The target is an ArsR family transcriptional regulator from Serinibacter salmoneus, possibly one domain of the full protein.

Target sequence: MVVCVDDETGIAQAAELFKVLGSPGRLSLLILIDRAPTTVSALVETTGLSQPLVSQYLRTLRQAGLVEADRQGRSVLYRVVDTHVTHVVADALDHVREGHAHHETVSTPEGDPR

Starting binder, the first reference: MSLSDYSLEELIEAYETGAKDLAKTIRAYRKYGSSGPSRKFYEELIEEMIEFLAQLAELIKEKENQ

The structures and the verdicts on binding are all computed, the latter judged from how good each interface looks in a predicted structure, and nothing here has been measured.

The first step makes two changes in the binder's second helix, Glu48Met and Phe52Pro. Predicted affinity is lower, so the starting design remains the reference. There, the binder's Glu48 hydrogen-bonds to the target's Ser23 and Tyr57 and rests against Ser23 and Pro24, while Phe52 sits against the target's Pro52, Leu53 and Gln56. The model gives no trustworthy placement for either replacement. Methionine cannot make glutamate's hydrogen bonds, which probably accounts for part of the loss, but the two changes cannot be separated.

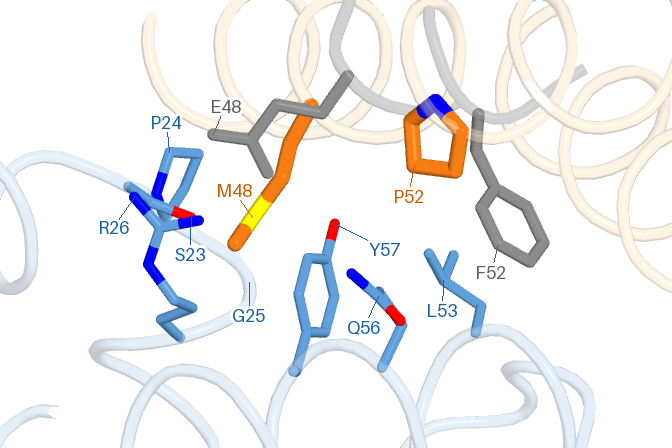
Glu48Met and Phe52Pro, laid onto the earlier pose near the target's Ser23, Pro24, Leu53 and Tyr57, with the old side chains in gray, the new ones in orange and the target's residues in blue. The close-ups each come from a single predicted structure, whose polar contacts are dashed; the description keeps to bonds found in a majority of the models.

The second step pairs Phe41Met with Phe52Tyr, again in helix 2. The prediction is lower affinity, and neither change is kept. In the reference, the binder's Phe41 lies against the target's Pro24, and Phe52 covers Pro52, Leu53 and Gln56. Where the new side chains settle is uncertain. Tyrosine keeps the aromatic ring but adds a polar hydroxyl, which may be unwelcome beside a proline and a leucine.

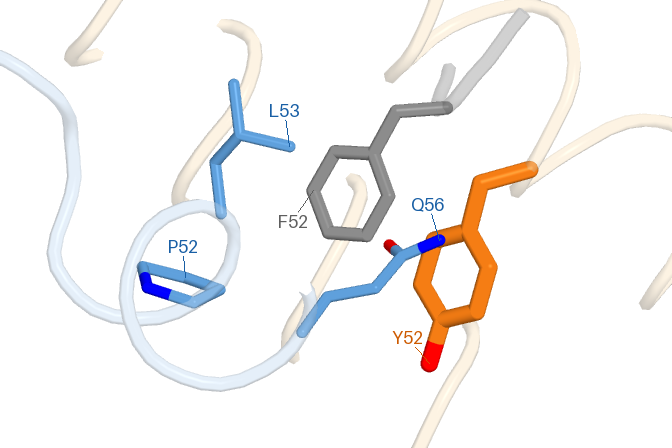
Phe52Tyr beside the target's Pro52, Leu53 and Gln56.

Next come Glu44Gln and Leu45Tyr, neighbors in helix 2. Predicted affinity is lower, and the reference stands. Before the changes, the binder's Glu44 touches the target's Pro24, and Leu45 packs against Leu49, a residue in one of the target's loops. The model is unsure of both new side chains. Tyrosine is larger than leucine and carries a polar group, so it may fit poorly against Leu49; the part played by glutamine remains open.

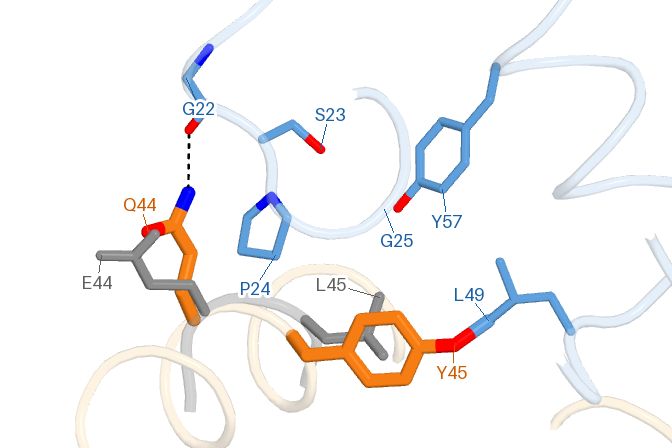
Glu44Gln and Leu45Tyr near the target's Ser23, Pro24, Leu49 and Tyr57.

The fourth step moves to the other end of the binder, with Ser2Asp in the leading loop and Gly18His in helix 1. This pair also comes out with lower predicted affinity and is dropped. Neither original residue does much: the binder's Ser2 only grazes the target's Arg59, and Gly18 only grazes Ser50. The new positions are not modelled with confidence. Contacts this slight do not explain the loss, although histidine does bring bulk to a place where glycine had no side chain at all.

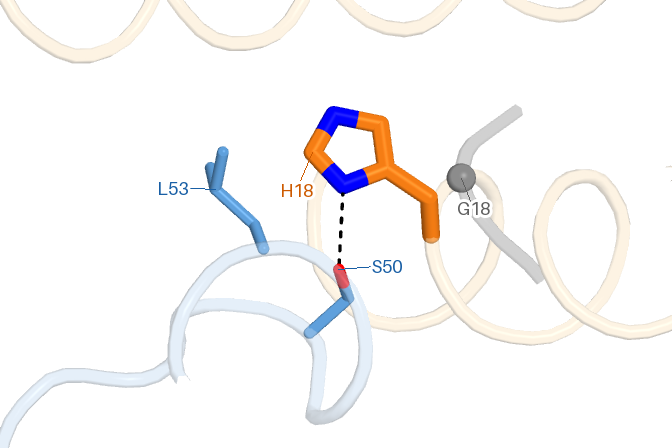
Gly18His near the target's Ser50 and Leu53.

Leu3Lys and Glu48Ser are tried together in the fifth step. Predicted affinity is lower, so both are set aside. The binder's Leu3 has just a light contact with the target's Gln56, whereas Glu48 holds its hydrogen bonds to Ser23 and Tyr57. Neither replacement has a reliable pose. Serine is polar, but it is shorter than glutamate and uncharged, so it may not be able to serve both partners.

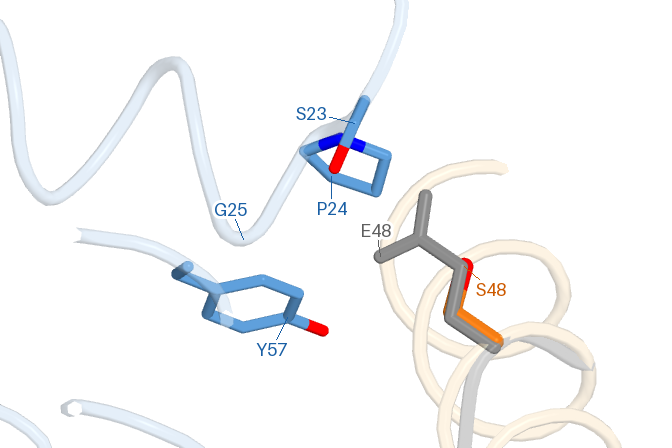
Glu48Ser, laid onto the earlier pose near the target's Ser23, Pro24, Gly25 and Tyr57.

With Phe41Tyr and Phe52Leu, the sixth step returns to the two phenylalanines of helix 2. Affinity is again predicted to be lower, and the reference does not move. The contacts at stake are those of the binder's Phe41 with the target's Pro24, and of Phe52 with Pro52, Leu53 and Gln56. The new arrangement is uncertain. Leucine is hydrophobic but smaller than phenylalanine and has no ring, so it probably covers less of that three-residue patch.

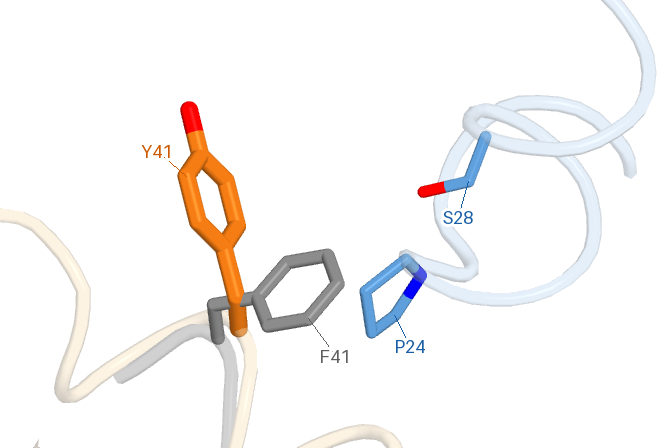
Phe41Tyr, laid onto the earlier pose near the target's Pro24 and Ser28.

The seventh step combines Phe41Ser and Glu44Lys. Predicted affinity is essentially unchanged, and without a gain the reference is retained. Both original side chains rest on the target's Pro24, and the model cannot place their successors firmly. One change swaps a large aromatic for a small polar residue, and the other reverses a charge. That the pair is tolerated suggests the contact with Pro24 does not depend strictly on either side chain, unless one change is offsetting the other.

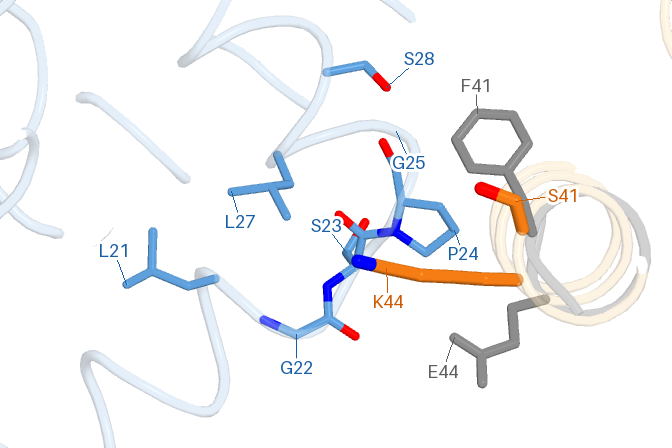
Phe41Ser and Glu44Lys, laid onto the earlier pose near the target's Ser23, Pro24 and Ser28.

In the eighth step, Thr17Gln and Tyr32Asn are both made in helix 1. Predicted affinity is higher, and the design carrying both becomes the new reference. The contacts offer no explanation. The binder's Thr17 packs against the target's Ser50, while Gln17 only brushes it, and residue 32 has no lasting contact with the target before or after. The benefit may come from somewhere the contacts do not show, and it cannot be assigned to either change.

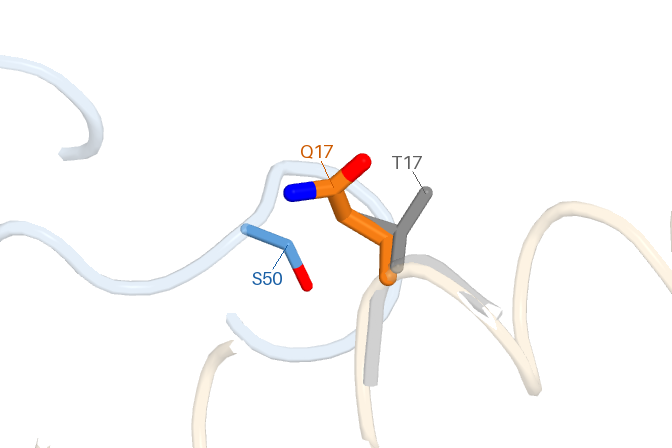
Thr17Gln beside the target's Ser50.

Ser4Glu, in the leading loop, and Met49Ile, in helix 2, make up the ninth step. Predicted affinity is much higher, and both changes are carried forward. The binder's Ile49 still packs on the target's Leu53, as Met49 did, so that contact stays hydrophobic. Glu4 now lightly touches Arg59, where Ser4 had no steady contact, and the unchanged Asp21 gains packing on Leu53. The opposite charges of Glu4 and Arg59 may help a little, but the two changes were not tested apart.

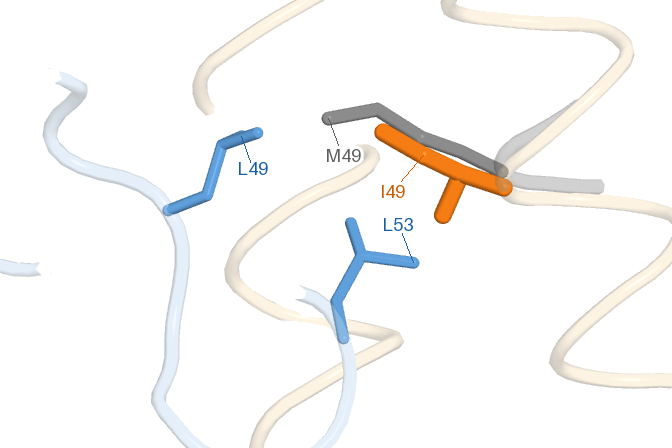
Met49Ile near the target's Leu49 and Leu53.

The tenth step joins Leu3Tyr to Lys24Leu. Predicted affinity is much lower, and the reference keeps its Leu3 and Lys24. Tyr3 does gain something, a hydrogen bond to the backbone of the target's Pro52. At the other position, the side chain of Lys24 hydrogen-bonds to the backbone of Gly48, and Leu24 has no steady contact. Leucine has no polar group with which to replace that bond, a likely contributor to the drop.

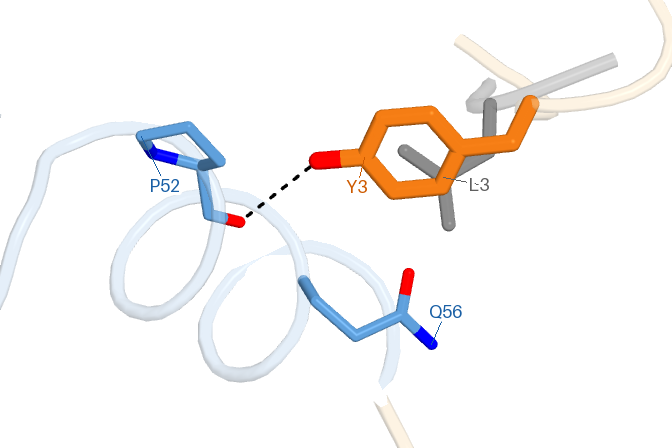
Leu3Tyr near the target's Pro52 and Gln56.

Leu45Met and Ile49Pro follow, both in helix 2. This step gives much lower predicted affinity and is rejected. In the current reference, the binder's Leu45 lightly touches the target's Pro24, Gly25 and Tyr57, and Ile49 packs on Leu53. The model has no dependable position for either new side chain. Proline tends to break helices, and here it falls inside one that carries much of the interface, so it is the more obvious suspect, though not a proven one.

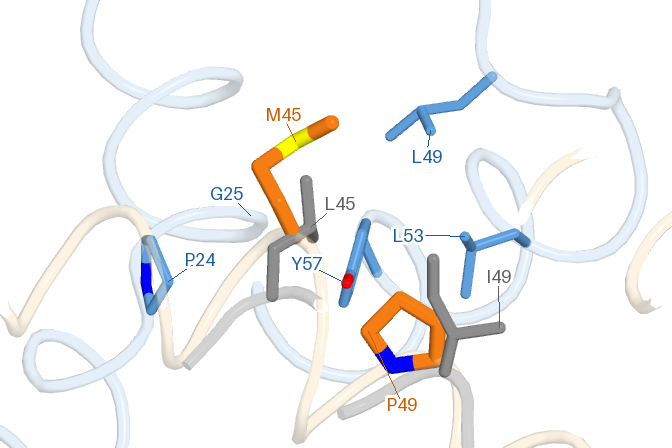
Leu45Met and Ile49Pro, laid onto the earlier pose near the target's Pro24, Leu49, Leu53 and Tyr57.

The twelfth step makes Gly18Val in helix 1 and Ile46Ala in helix 2. Predicted affinity is higher, and this design becomes the reference. Where Gly18 merely grazed the target's Ser50, Val18 packs against Pro52. Residue 46 has no steady contact in either form. In the binder's leading loop, the backbone of Met1 now hydrogen-bonds to Arg59, and Leu3 packs on that same residue. A small hydrophobic side chain beside Pro52 is a plausible source of the gain, but Ile46Ala may also contribute.

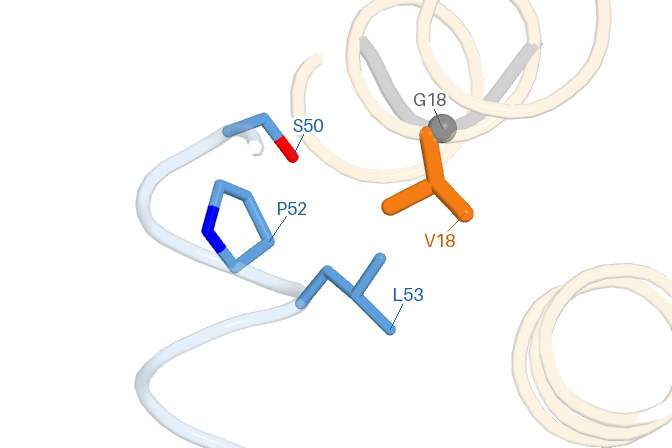
Gly18Val near the target's Ser50, Pro52 and Leu53.

Asp21Met and Glu48Ser are the changes in the thirteenth step. Predicted affinity is much lower, and neither is kept. The binder's Asp21 hydrogen-bonds to both the side chain and the backbone of the target's Ser50, and it packs on Leu49, Ser50 and Leu53. Glu48 still bonds to Ser23 and Tyr57. The replacements are not confidently placed. Methionine cannot supply aspartate's hydrogen bonds, so this step probably weakens two polar anchors at once.

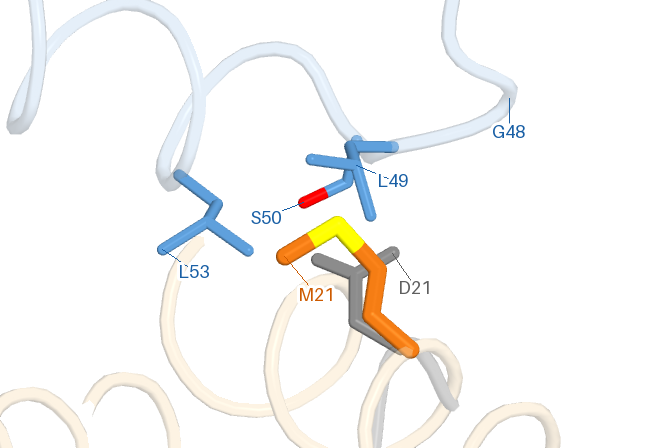
Asp21Met, laid onto the earlier pose near the target's Gly48, Leu49, Ser50 and Leu53.

Val18Leu and Lys24Arg look like gentle substitutions. Even so, predicted affinity is much lower, and the reference is unchanged. The direct contacts survive: the binder's Leu18 packs on the target's Pro52 and adds Leu53, and Arg24 keeps the hydrogen bond to the backbone of Gly48. The losses are elsewhere, as Asp21 no longer packs on Leu49, nor Glu48 on Pro24. Leucine's extra size may push the binder slightly out of place, but the contacts do not settle it.

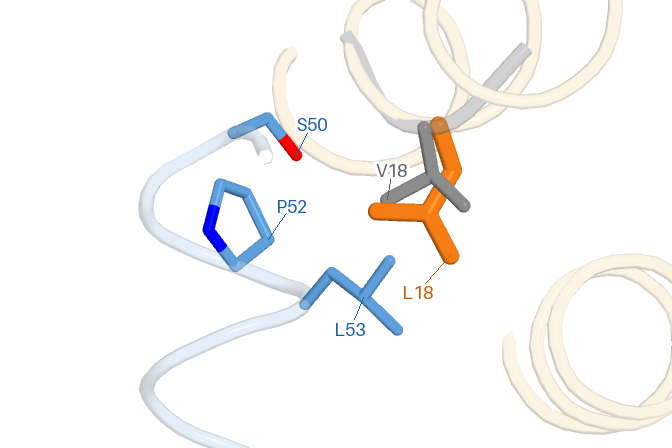
Val18Leu near the target's Ser50, Pro52 and Leu53.

The fifteenth step tests Gln17Ile with Asp21Tyr, both in helix 1. Predicted affinity is much lower, and the pair is discarded. In the reference, the binder's Gln17 now packs on the target's Pro52, and Asp21 holds Ser50 by its hydrogen bonds. The new side chains have no reliable pose. Tyrosine is far bulkier than aspartate and lacks its charge, so it is unlikely to reproduce the same hold on Ser50.

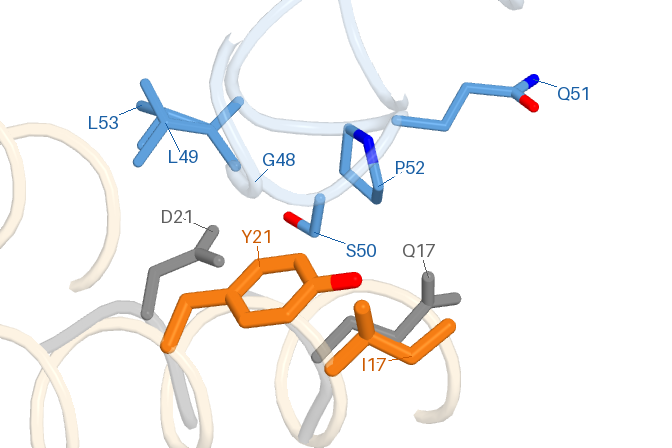
Gln17Ile and Asp21Tyr, laid onto the earlier pose near the target's Leu49, Ser50, Pro52 and Leu53.

Val18Tyr and Leu45Gln change one residue in each helix. The result is much lower predicted affinity, and the reference holds. The binder's Val18 packs on the target's Pro52, and Leu45 makes light contact with Pro24, Gly25 and Tyr57. What the new residues do is unclear from the model. Tyrosine is much larger than valine and may simply not fit in the space beside Pro52.

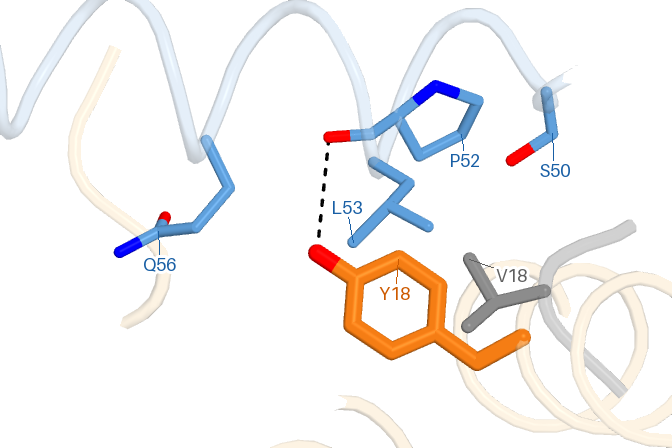
Val18Tyr near the target's Ser50, Pro52, Leu53 and Gln56.

The seventeenth step brings together Asp21Ser and Phe52Met. Predicted affinity is lower, and neither change is adopted. Much of the interface persists: Ser21 keeps the hydrogen bonds to the target's Ser50 and its backbone, and Met52 still packs on Pro52, Leu53 and Gln56. However, residue 21 loses its packing on Leu49, Ser50 and Leu53, and the binder's Leu3 no longer packs on Arg59. Serine is smaller than aspartate, which may be why the packing goes even though the bonds remain.

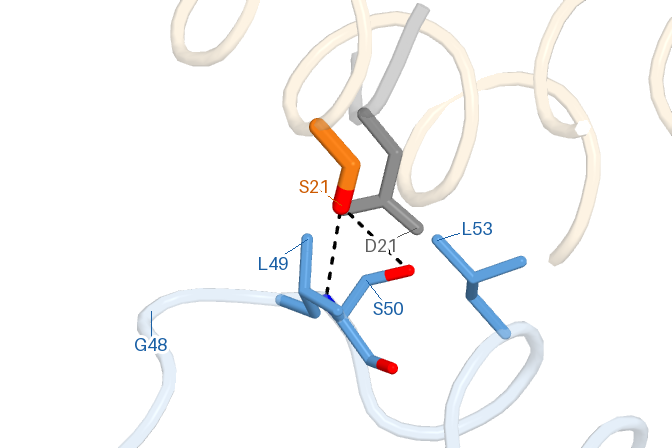
Asp21Ser near the target's Gly48, Leu49, Ser50 and Leu53.

The eighteenth step changes Met1Glu and Glu44Lys. Predicted affinity is about the same, and the reference is left as it is. The backbone of residue 1 still hydrogen-bonds to the target's Arg59, as expected of a bond that does not use the side chain. Lys44 packs on Pro24 just as Glu44 did. With both contacts preserved, the flat result makes sense.

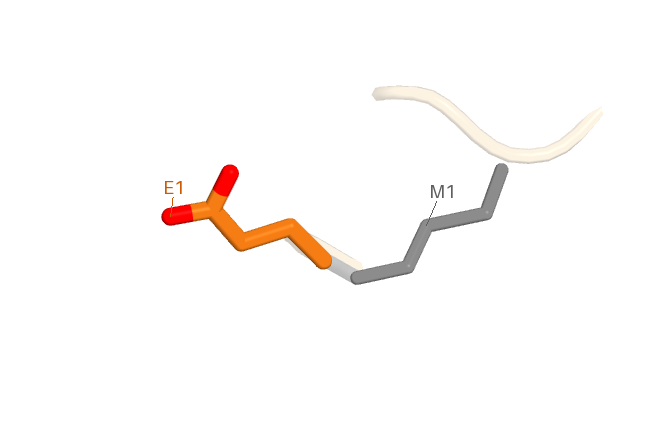
Met1Glu, with no target residue close enough to be drawn.

The best design overall is therefore the one set by Gly18Val and Ile46Ala, which also carries Thr17Gln, Tyr32Asn, Ser4Glu and Met49Ile. Its predicted affinity is much higher than that of the starting design, and its interface is modelled with confidence.

Final binder: MSLEDYSLEELIEAYEQVAKDLAKTIRAYRKNGSSGPSRKFYEELAEEIIEFLAQLAELIKEKENQ

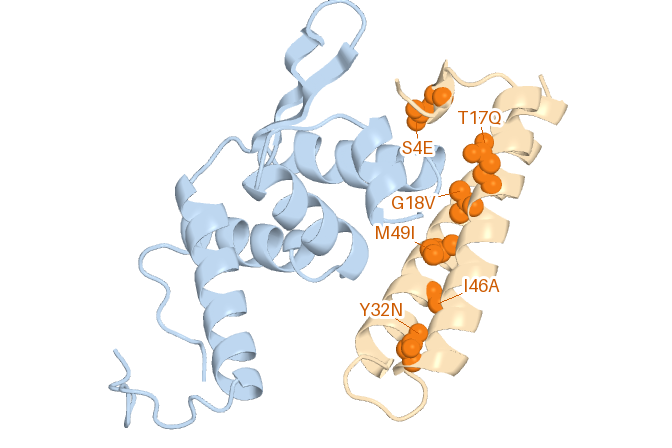
The whole final complex, with the target in pale blue, the binder in pale orange and the side chains that differ from the start as orange spheres.

Taken together, the predictions favor a binder that meets this target with two helices and a few specific side chains. Because every step made two changes, these lessons describe patterns rather than isolated effects.

Two acidic residues look like the polar anchors. Asp21 serves the target's Ser50, and methionine, tyrosine and serine there all came with losses; serine kept the hydrogen bonds but not the packing. Glu48 serves Ser23 and Tyr57, and neither methionine nor serine did well in its place. Lys24 reaches the backbone of Gly48. Arginine keeps that bond, yet its step still failed alongside Val18Leu, so lysine is the safer choice.

Around the target's Pro52 and Leu53, the predictions favor hydrophobic side chains of the right size. Position 52 of the binder wants phenylalanine: proline, tyrosine, leucine and methionine all appeared in losing pairs. Position 18 appears to suit valine, with histidine, leucine and tyrosine all in steps that fell. Isoleucine works at 49, where proline is best avoided, and leucine is the safest choice at 45.

The side facing Pro24 is more forgiving. Lysine replaces Glu44 twice without a predicted loss, and serine at 41 is tolerated in one of those pairs, so these positions are reasonable places to vary. The gains that came with changes at 4, 17, 32 and 46 are worth keeping, but their causes remain unresolved.